# Building on a Tryptophan: Lessons from One Small Binder

A tryptophan sits in a loop near the end of the target's chain, and it is the first thing to look for on this surface. It is broad, flat and mostly apolar, so it offers a binder something to lay greasy side chains against. An arginine follows it directly, so charge matters here too.

The target is the UPF0102 protein DD412_04660 from Alphaproteobacteria, and the binder is a helical miniprotein of 69 residues. Every structure and every binding outcome below is computed from predicted complexes; none is measured.

Target sequence: MAISNLKTKQKYEQKGRFAERWAALFLQLKGYKILKRRYQNPLGEIDLILQKGRSIIFCEVKARRSLKTGLEAFSPHQQRRITNGARHFQTRHPAFQSYDYRFDYLIVYGWRCHHLKNAWQ

Starting binder: MTERERREARDRVLEFIRLAVRLSDGEYDGVTEADVERALARLTDEDVEFLLDMMEAVYEAHRRERRRQ

A model of the two together, with the target as the first chain:
Amino acid sequence: MAISNLKTKQKYEQKGRFAERWAALFLQLKGYKILKRRYQNPLGEIDLILQKGRSIIFCEVKARRSLKTGLEAFSPHQQRRITNGARHFQTRHPAFQSYDYRFDYLIVYGWRCHHLKNAWQ
Amino acid sequence: MTERERREARDRVLEFIRLAVRLSDGEYDGVTEADVERALARLTDEDVEFLLDMMEAVYEAHRRERRRQ
């Protein structure tokens, strides 16, 4: 790997933006439409809100060194906060009220994405 | 930068993306981590900047759908 390529990637990662951007690109290539990024709600922030067909997907993005540590970062507390934020989203967007809601987890490690569909309810 | 040079940069970046997505999808048949690392190693600093700019543009592409009209 060229040393200058590594320095450029490290600079981007130091800004704390790589994982969400890579996840967004990955998901759009898989046919997901991004509706919201970093959706603010009373309990915090949802990383990505997506649409595919008649499904609205609330997706948490985790950047970790490996798949294993990404799976270990799976937190019931955060899941409950995102679920409550989804209710907030639903009340603010009546056009989507009849859609199916889904909760996904996306682990970014290196350049790989592991996408856990229907990761919790 | 010439048109040929721009096309060649785009092709290197797109090839990297294609390989990384295939590896991620578990379509590992014919694609390994080594393939992805080799494709990454072919990227110049300008190619990496193009990739990062494209990722940002894609990430921001749907802000206009939330605009107030």

The tryptophan is W111 and the arginine R112. Nearby, the target's helices present F18, R21, W22, L25 and Q28, and its strands add I34 and R37. Each trial alters the working design, and a variant replaces it only if it is predicted to bind better. Try to answer each question before reading on.

## Helices 1 and 2 beside W111 and R112

Problem: L23 lies on the binder's helix 1. Does the L23V variant bind the target more tightly or more loosely than the working design?

Solution: More loosely, by prediction, so the starting binder remains the working design. L23 packs on the target's R112, whereas V23 packs on W111 instead. The pose shifts, and the binder's L40 loses W111 while D45 loses its hydrogen bond to S4. Perhaps the shorter valine cannot fill leucine's place.

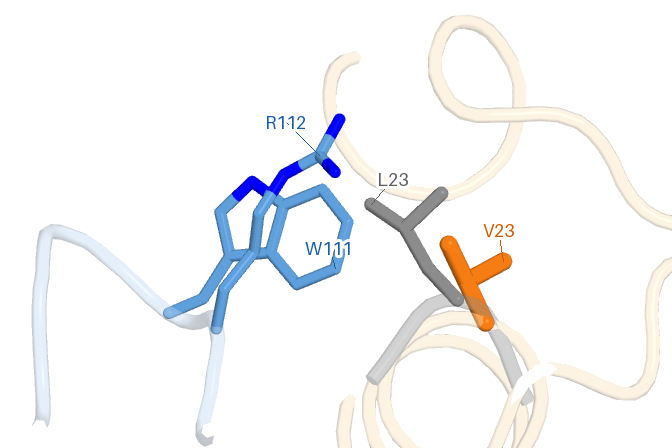
L23V, with the old side chain in gray, the new one in orange and the target's W111 and R112 in blue. Dashes in these pictures mark polar contacts in a single prediction; a bond that most other predictions lack is treated as absent in the text.

Problem: Now take L23F/A41Q/E56A, one mutation on each of the three main helices. Is it likely to hurt the interaction?

Solution: Yes, it is expected to hurt, and the working design stays. F23 moves from R112 to W111, much as V23 does, and the pose shifts in a similar way. Q41 loses a marginal contact with M1. A56 gives up the salt bridge between E56 and the target's R21, since alanine has no charge to offer. The three effects cannot be separated.

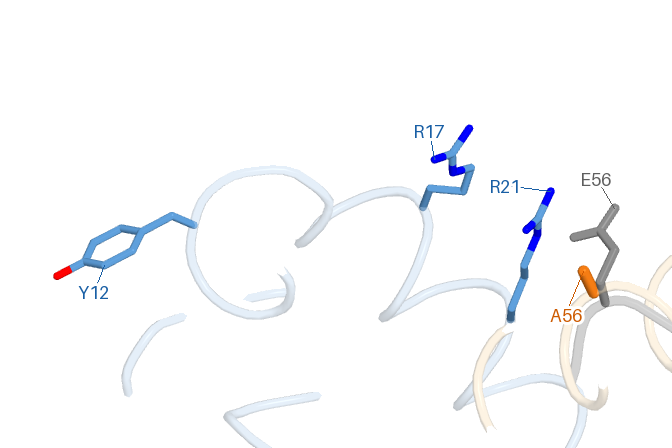
E56A, shown with the target's Y12, R17 and R21.

Problem: L40 is on helix 2. How does L40A change the binder's engagement with the target?

Solution: It weakens engagement severely, according to the prediction, and is not kept. L40 packs on W111; with A40, the model no longer settles on a trustworthy pose, so no new contacts can be read. Alanine probably offers too little apolar surface for the tryptophan.

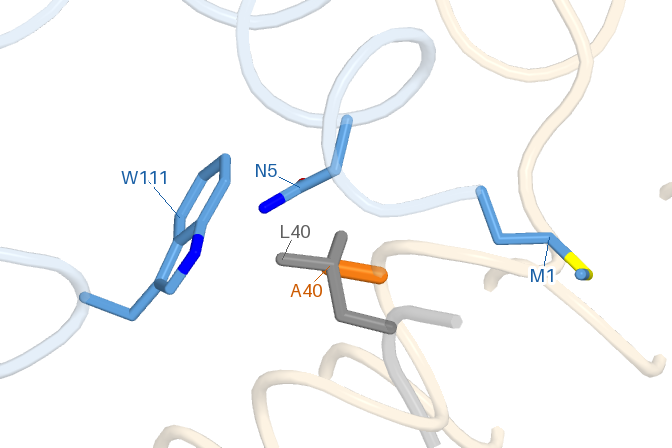
L40A, shown with the target's M1, N5 and W111.

Problem: If small is one extreme, what about large? Is L40F/A41L/D45N deleterious to binding?

Solution: Yes, it is predicted to be deleterious, and the working design is unchanged. F40 still packs on W111 and adds K15 and G110, while L41 packs on Y12. But the binder sits in a different pose, and N45 now packs on F18 where D45 had hydrogen bonds to S4 and to the backbone of N5. New contacts evidently do not guarantee a better complex, and no single mutation can be blamed.

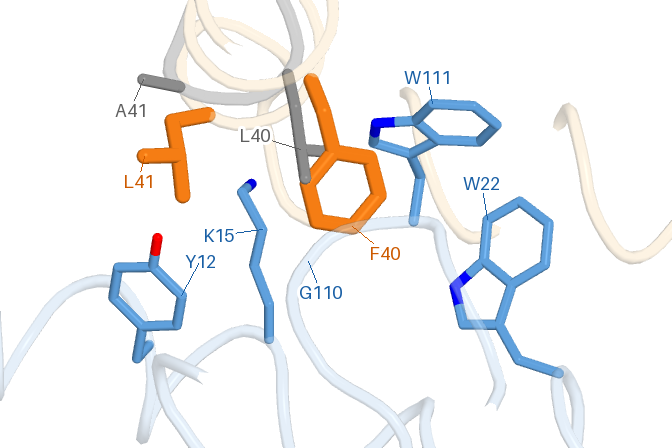
L40F and A41L, with the old binder laid onto the new pose, beside the target's Y12, K15, W22, G110 and W111.

## Helix 3, from N5 to R37

Problem: E60 is near the end of helix 3. Is the E60R variant worse at binding than the working design?

Solution: No, it is predicted to be better, and E60R is carried forward. The contacts hardly say why. E60 only grazes the target's R21 and R37, and R60 only grazes R37, where like charges would not be expected to help. Elsewhere, the backbone of L52 gains a hydrogen bond to Y12.

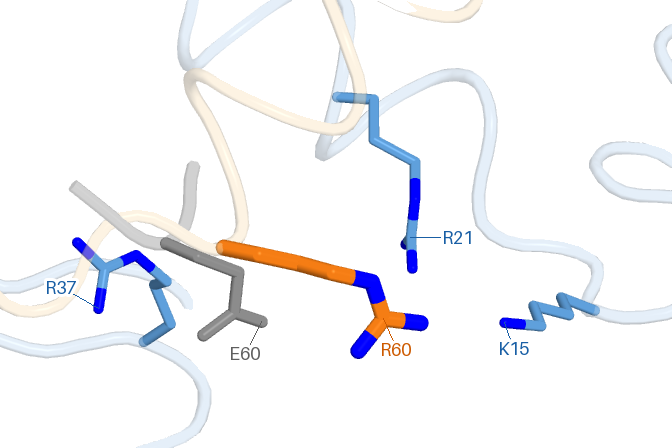
E60R, shown with the target's K15, R21 and R37.

Problem: Does V48A/R60L/A61V, all on or just after helix 3, damage the interface?

Solution: Binding is predicted to suffer badly, so the working design keeps V48, R60 and A61. All three positions lose the light contacts they had, V48 with N5 and the other two with R37. The pose shifts as well: L51 leaves W111 and V58 leaves A24, although E33 gains packing on R112. The loss may belong to the shift as a whole; the trial does not assign it to one residue.

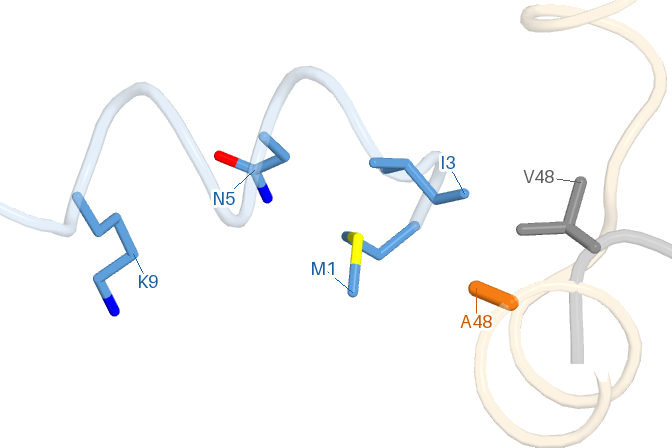
V48A, shown with the target's M1, I3, N5 and K9.

Problem: Consider L40H/R60Y/E65W. Does this variant bind more tightly or more loosely?

Solution: Much more loosely, the prediction says, and it is set aside. L40 packs on W111, R60 touches R37 lightly, and E65 has no steady contact. The variant yields no reliable pose. Histidine is more polar than leucine and may suit W111 less well, but the two added aromatics could also be at fault.

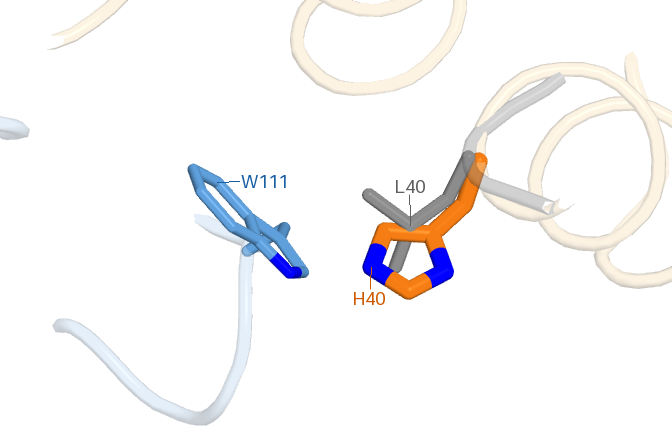
L40H, with the variant laid onto the earlier design's pose, beside the target's W111.

Problem: V48A appeared earlier in company. Is it likely to hurt the interaction on its own?

Solution: Yes, it is likely to, in the model's estimate, though less drastically than the earlier trio. V48 stays in the working design. A48 still packs on N5, but the pose shifts and L52 loses its backbone hydrogen bond to Y12. The local contact does not explain the result; the shift is the better clue.

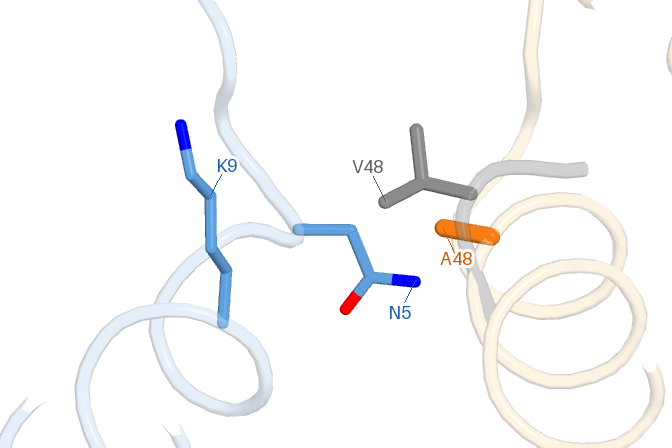
V48A, shown with the target's N5 and K9.

## The turn into helix 4 and the helix 3 core

Problem: R63 begins helix 4 and has no steady contact with the target. How does R63F change engagement?

Solution: It is predicted to weaken engagement greatly, and R63 stays. F63 does find partners: it packs on K33 and L35, and its backbone hydrogen-bonds with that of I34. Yet the pose shifts, and L52 again loses its bond to Y12. The new contacts may come at the expense of the original fit.

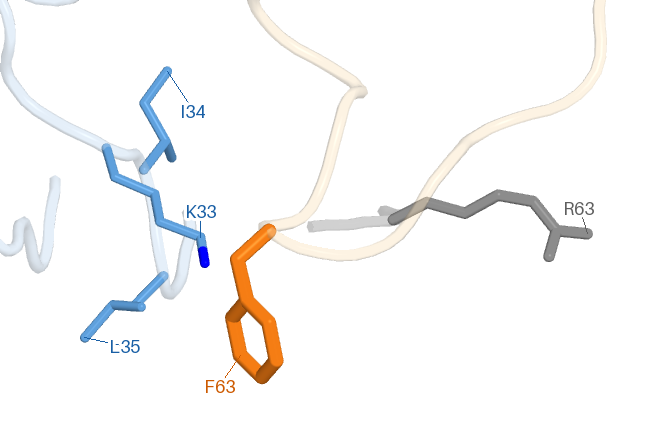
R63F, with the old binder laid onto the new pose, beside the target's K33, I34 and L35.

Problem: Is E49T/Y59A/H62Y deleterious to binding?

Solution: Yes, strongly so by prediction, and none of it is adopted. Y59 is the busiest residue on helix 3: it hydrogen-bonds to E20, packs on E20, R21, A24 and R37, and bonds to R37 through its own backbone. E49 and H62 make only light contacts, with T8 and R37. No dependable pose survives. Losing the tyrosine ring and hydroxyl is a plausible cause, though not an isolated one.

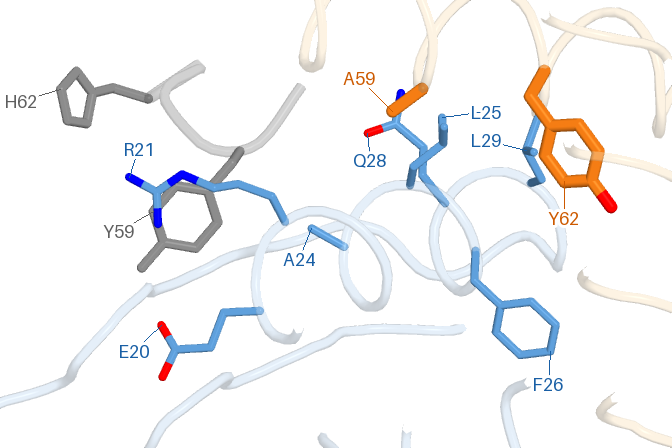
Y59A and H62Y, with the variant laid onto the earlier design's pose, beside the target's E20, R21, A24, L25, F26, Q28 and L29.

Problem: Is the A20I/E49N/A61D variant worse at binding than the working design?

Solution: Yes, far worse in the prediction, so the working design holds its place. A20 packs on W22, while E49 and A61 lightly touch T8 and R37. The variant's pose is too uncertain to interpret. Isoleucine may be too bulky against W22, but the trial does not single it out.

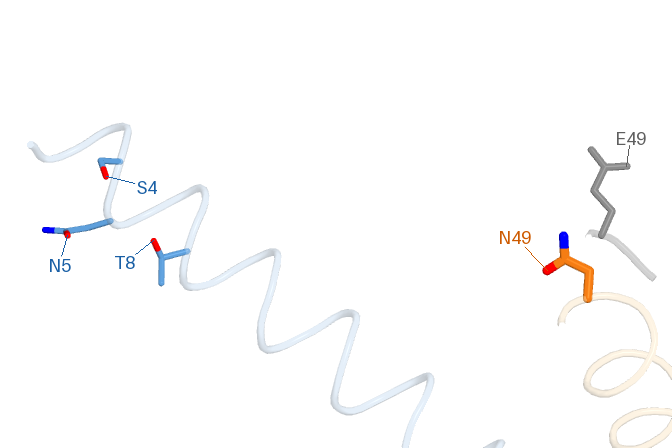
E49N, shown with the target's S4, N5 and T8.

Problem: Does I17L/V21A/L52F, two mutations on helix 1 and one on helix 3, damage the interface?

Solution: The predicted damage is large, and the variant is dropped. I17 lightly touches L25 and L29, V21 packs on F26, and L52 packs on T8 and Y12. Again the model finds no pose to rely on. One mutation trims an apolar side chain and another enlarges one, so either could disturb the packing.

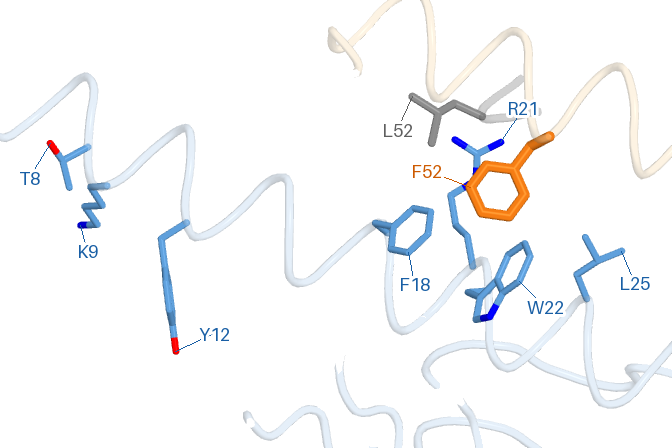
L52F, shown with the target's T8, K9, Y12, F18, R21, W22 and L25.

Problem: What of V58A/A61G/E65L? Does it bind more tightly or more loosely?

Solution: More tightly, by prediction, and all three mutations join the working design. The contacts do not show why. A58 keeps V58's packing on A24 and L25 but loses Q28, G61 loses a faint touch on R37, and L65 has no steady partner. Even the backbone bond from L52 to Y12 disappears, so that bond is not essential to a good prediction.

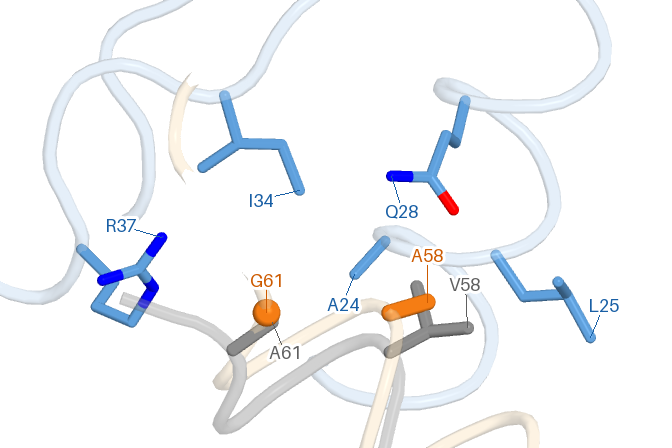
V58A and A61G, shown with the target's A24, L25, Q28, I34 and R37.

Problem: V48A returns, now as D29T/V48A/R68L. Is it likely to hurt the interaction?

Solution: No, it is expected to help, and the trio is carried forward. A48 packs on L6 rather than N5, L68 packs on L29 where R68 had no steady contact, and the backbone of A58 gains a hydrogen bond to Q28. T29, like D29, touches nothing steadily. There are losses too: L40 from W111, D45 from S4, and L52 from T8. Leucine on leucine is a sensible apolar match at position 68, but the gain belongs to the set.

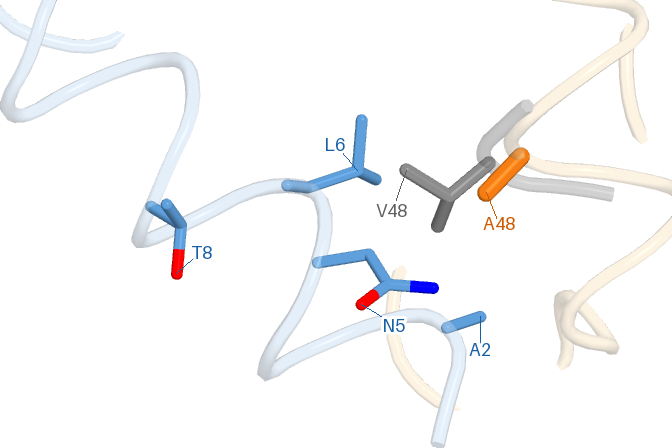
V48A, shown with the target's A2, N5, L6 and T8.

## The L25 edge and the lower helix 3

Problem: How does H62T/R63F/R64D change engagement?

Solution: It leaves predicted engagement about the same, so nothing is carried forward. None of the three original residues has a steady contact, and only F63 gains one, a slight touch on L25. A58 loses its packing on A24. Small changes at the edge seem to have little effect here.

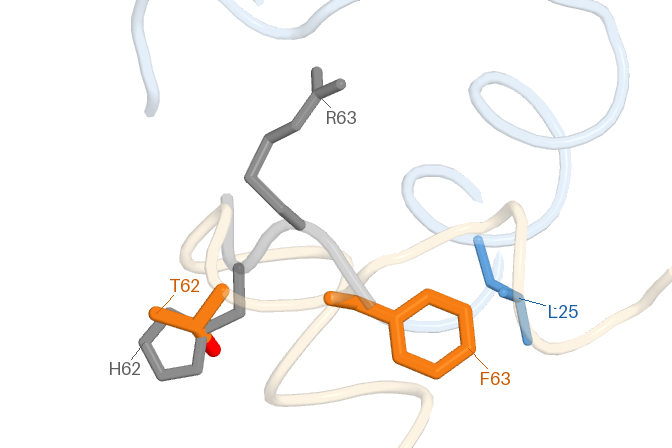
R63F and H62T, shown with the target's L25.

Problem: Keep two of those and add one on helix 1: is L14T/H62T/R63F deleterious?

Solution: No, it is predicted to be neutral, and the working design stands. F63 now packs on L25, an apolar match, while T14 and T62 touch nothing steadily, just like the residues they replace. The extra packing brings no visible gain.

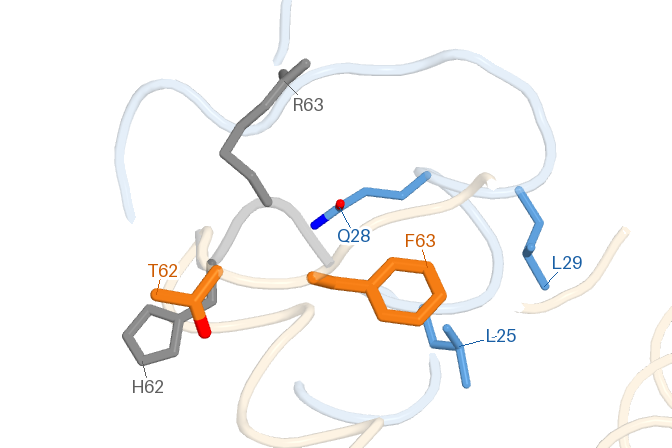
R63F and H62T, shown with the target's L25, Q28 and L29.

Problem: Is the E33R/L52D/L65Y variant worse than the working design?

Solution: No, the two are predicted to be comparable, so the working design is retained. That is surprising. E33 has a salt bridge with R112 that R33 cannot make, and L52 packs on L6, K9 and F18 while D52 barely reaches K11 and Y12. The pose shifts, I17 gains W22, and L40 regains W111. These gains may offset the losses.

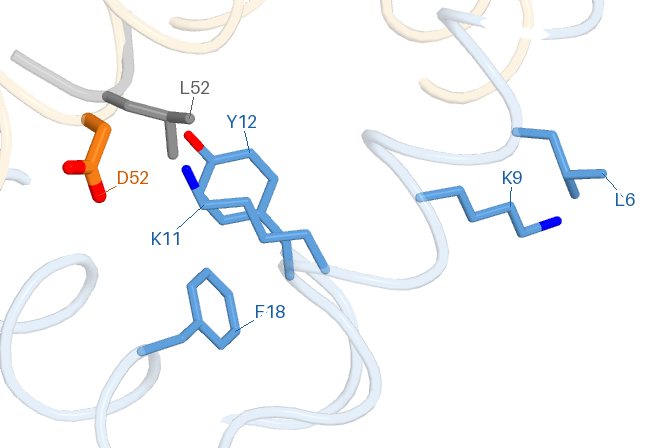
L52D, shown with the target's L6, K9, K11, Y12 and F18.

Problem: Does F16M/A58S/Y59F damage the interface?

Solution: Yes, heavily, if the prediction holds, and the working design is unchanged. F16 packs on W111, A58 packs on A24 and L25, and Y59 bonds to E20 and packs on its neighbors, now including L48. The variant has no believable pose. Phenylalanine lacks tyrosine's hydroxyl, which may matter beside E20, but the other two mutations could contribute.

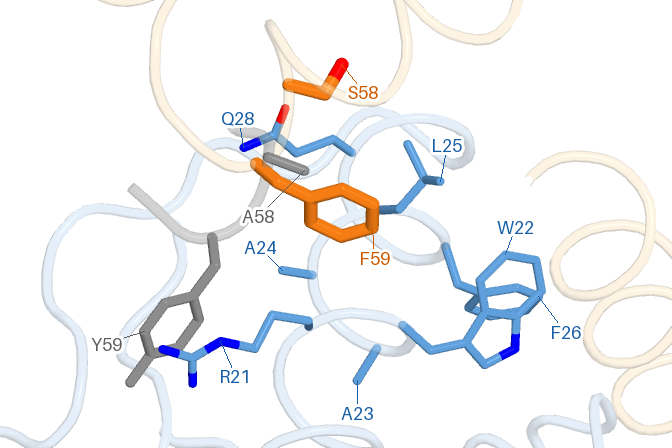
Y59F and A58S, with the variant laid onto the earlier design's pose, beside the target's R21, W22, A23, A24, L25, F26 and Q28.

The best design overall is the one that took on D29T/V48A/R68L, and it is predicted to bind far better than the starting binder.

Final binder: MTERERREARDRVLEFIRLAVRLSDGEYTGVTEADVERALARLTDEDAEFLLDMMEAAYRGHRRLRRLQ

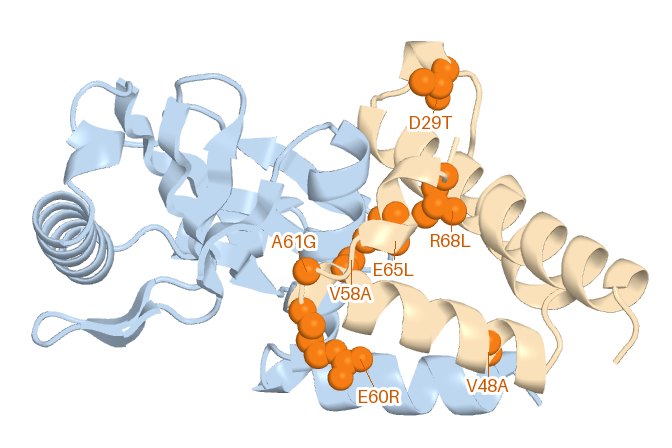
The whole final complex, with the target in pale blue, the binder in pale orange and the side chains that differ from the start as orange spheres.

## What this target wants from a binder

The predictions favor an apolar helix 1 against the target's aromatics: F16 on W111, A20 on W22 and V21 on F26. Changes at these positions came only in groups, all with large predicted losses. At position 23 they favor leucine, since valine alone and phenylalanine in a group both do worse. Leucine is also favored at 40: alanine alone is very costly, and the groups with phenylalanine or histidine also lose. Yet the final design keeps L40 without steady packing on W111, so its role may go beyond that contact.

On helix 3, the predictions favor tyrosine at 59, a small apolar residue at 58 and glutamate at 56 facing R21, though no trial isolates any of these. Acidic residues also suit K30 and R112, through D25 and E33. D25 is untested, and E33 can be replaced within a group at no predicted cost.

Some lessons depend on context. V48A is unfavorable alone but part of a later gain, and R63F is harmful alone but neutral in later groups. The predictions favor avoiding an undersized residue at 40 and any mutation that buys new contacts by moving the whole binder, and they favor retesting edge positions whenever the working design changes.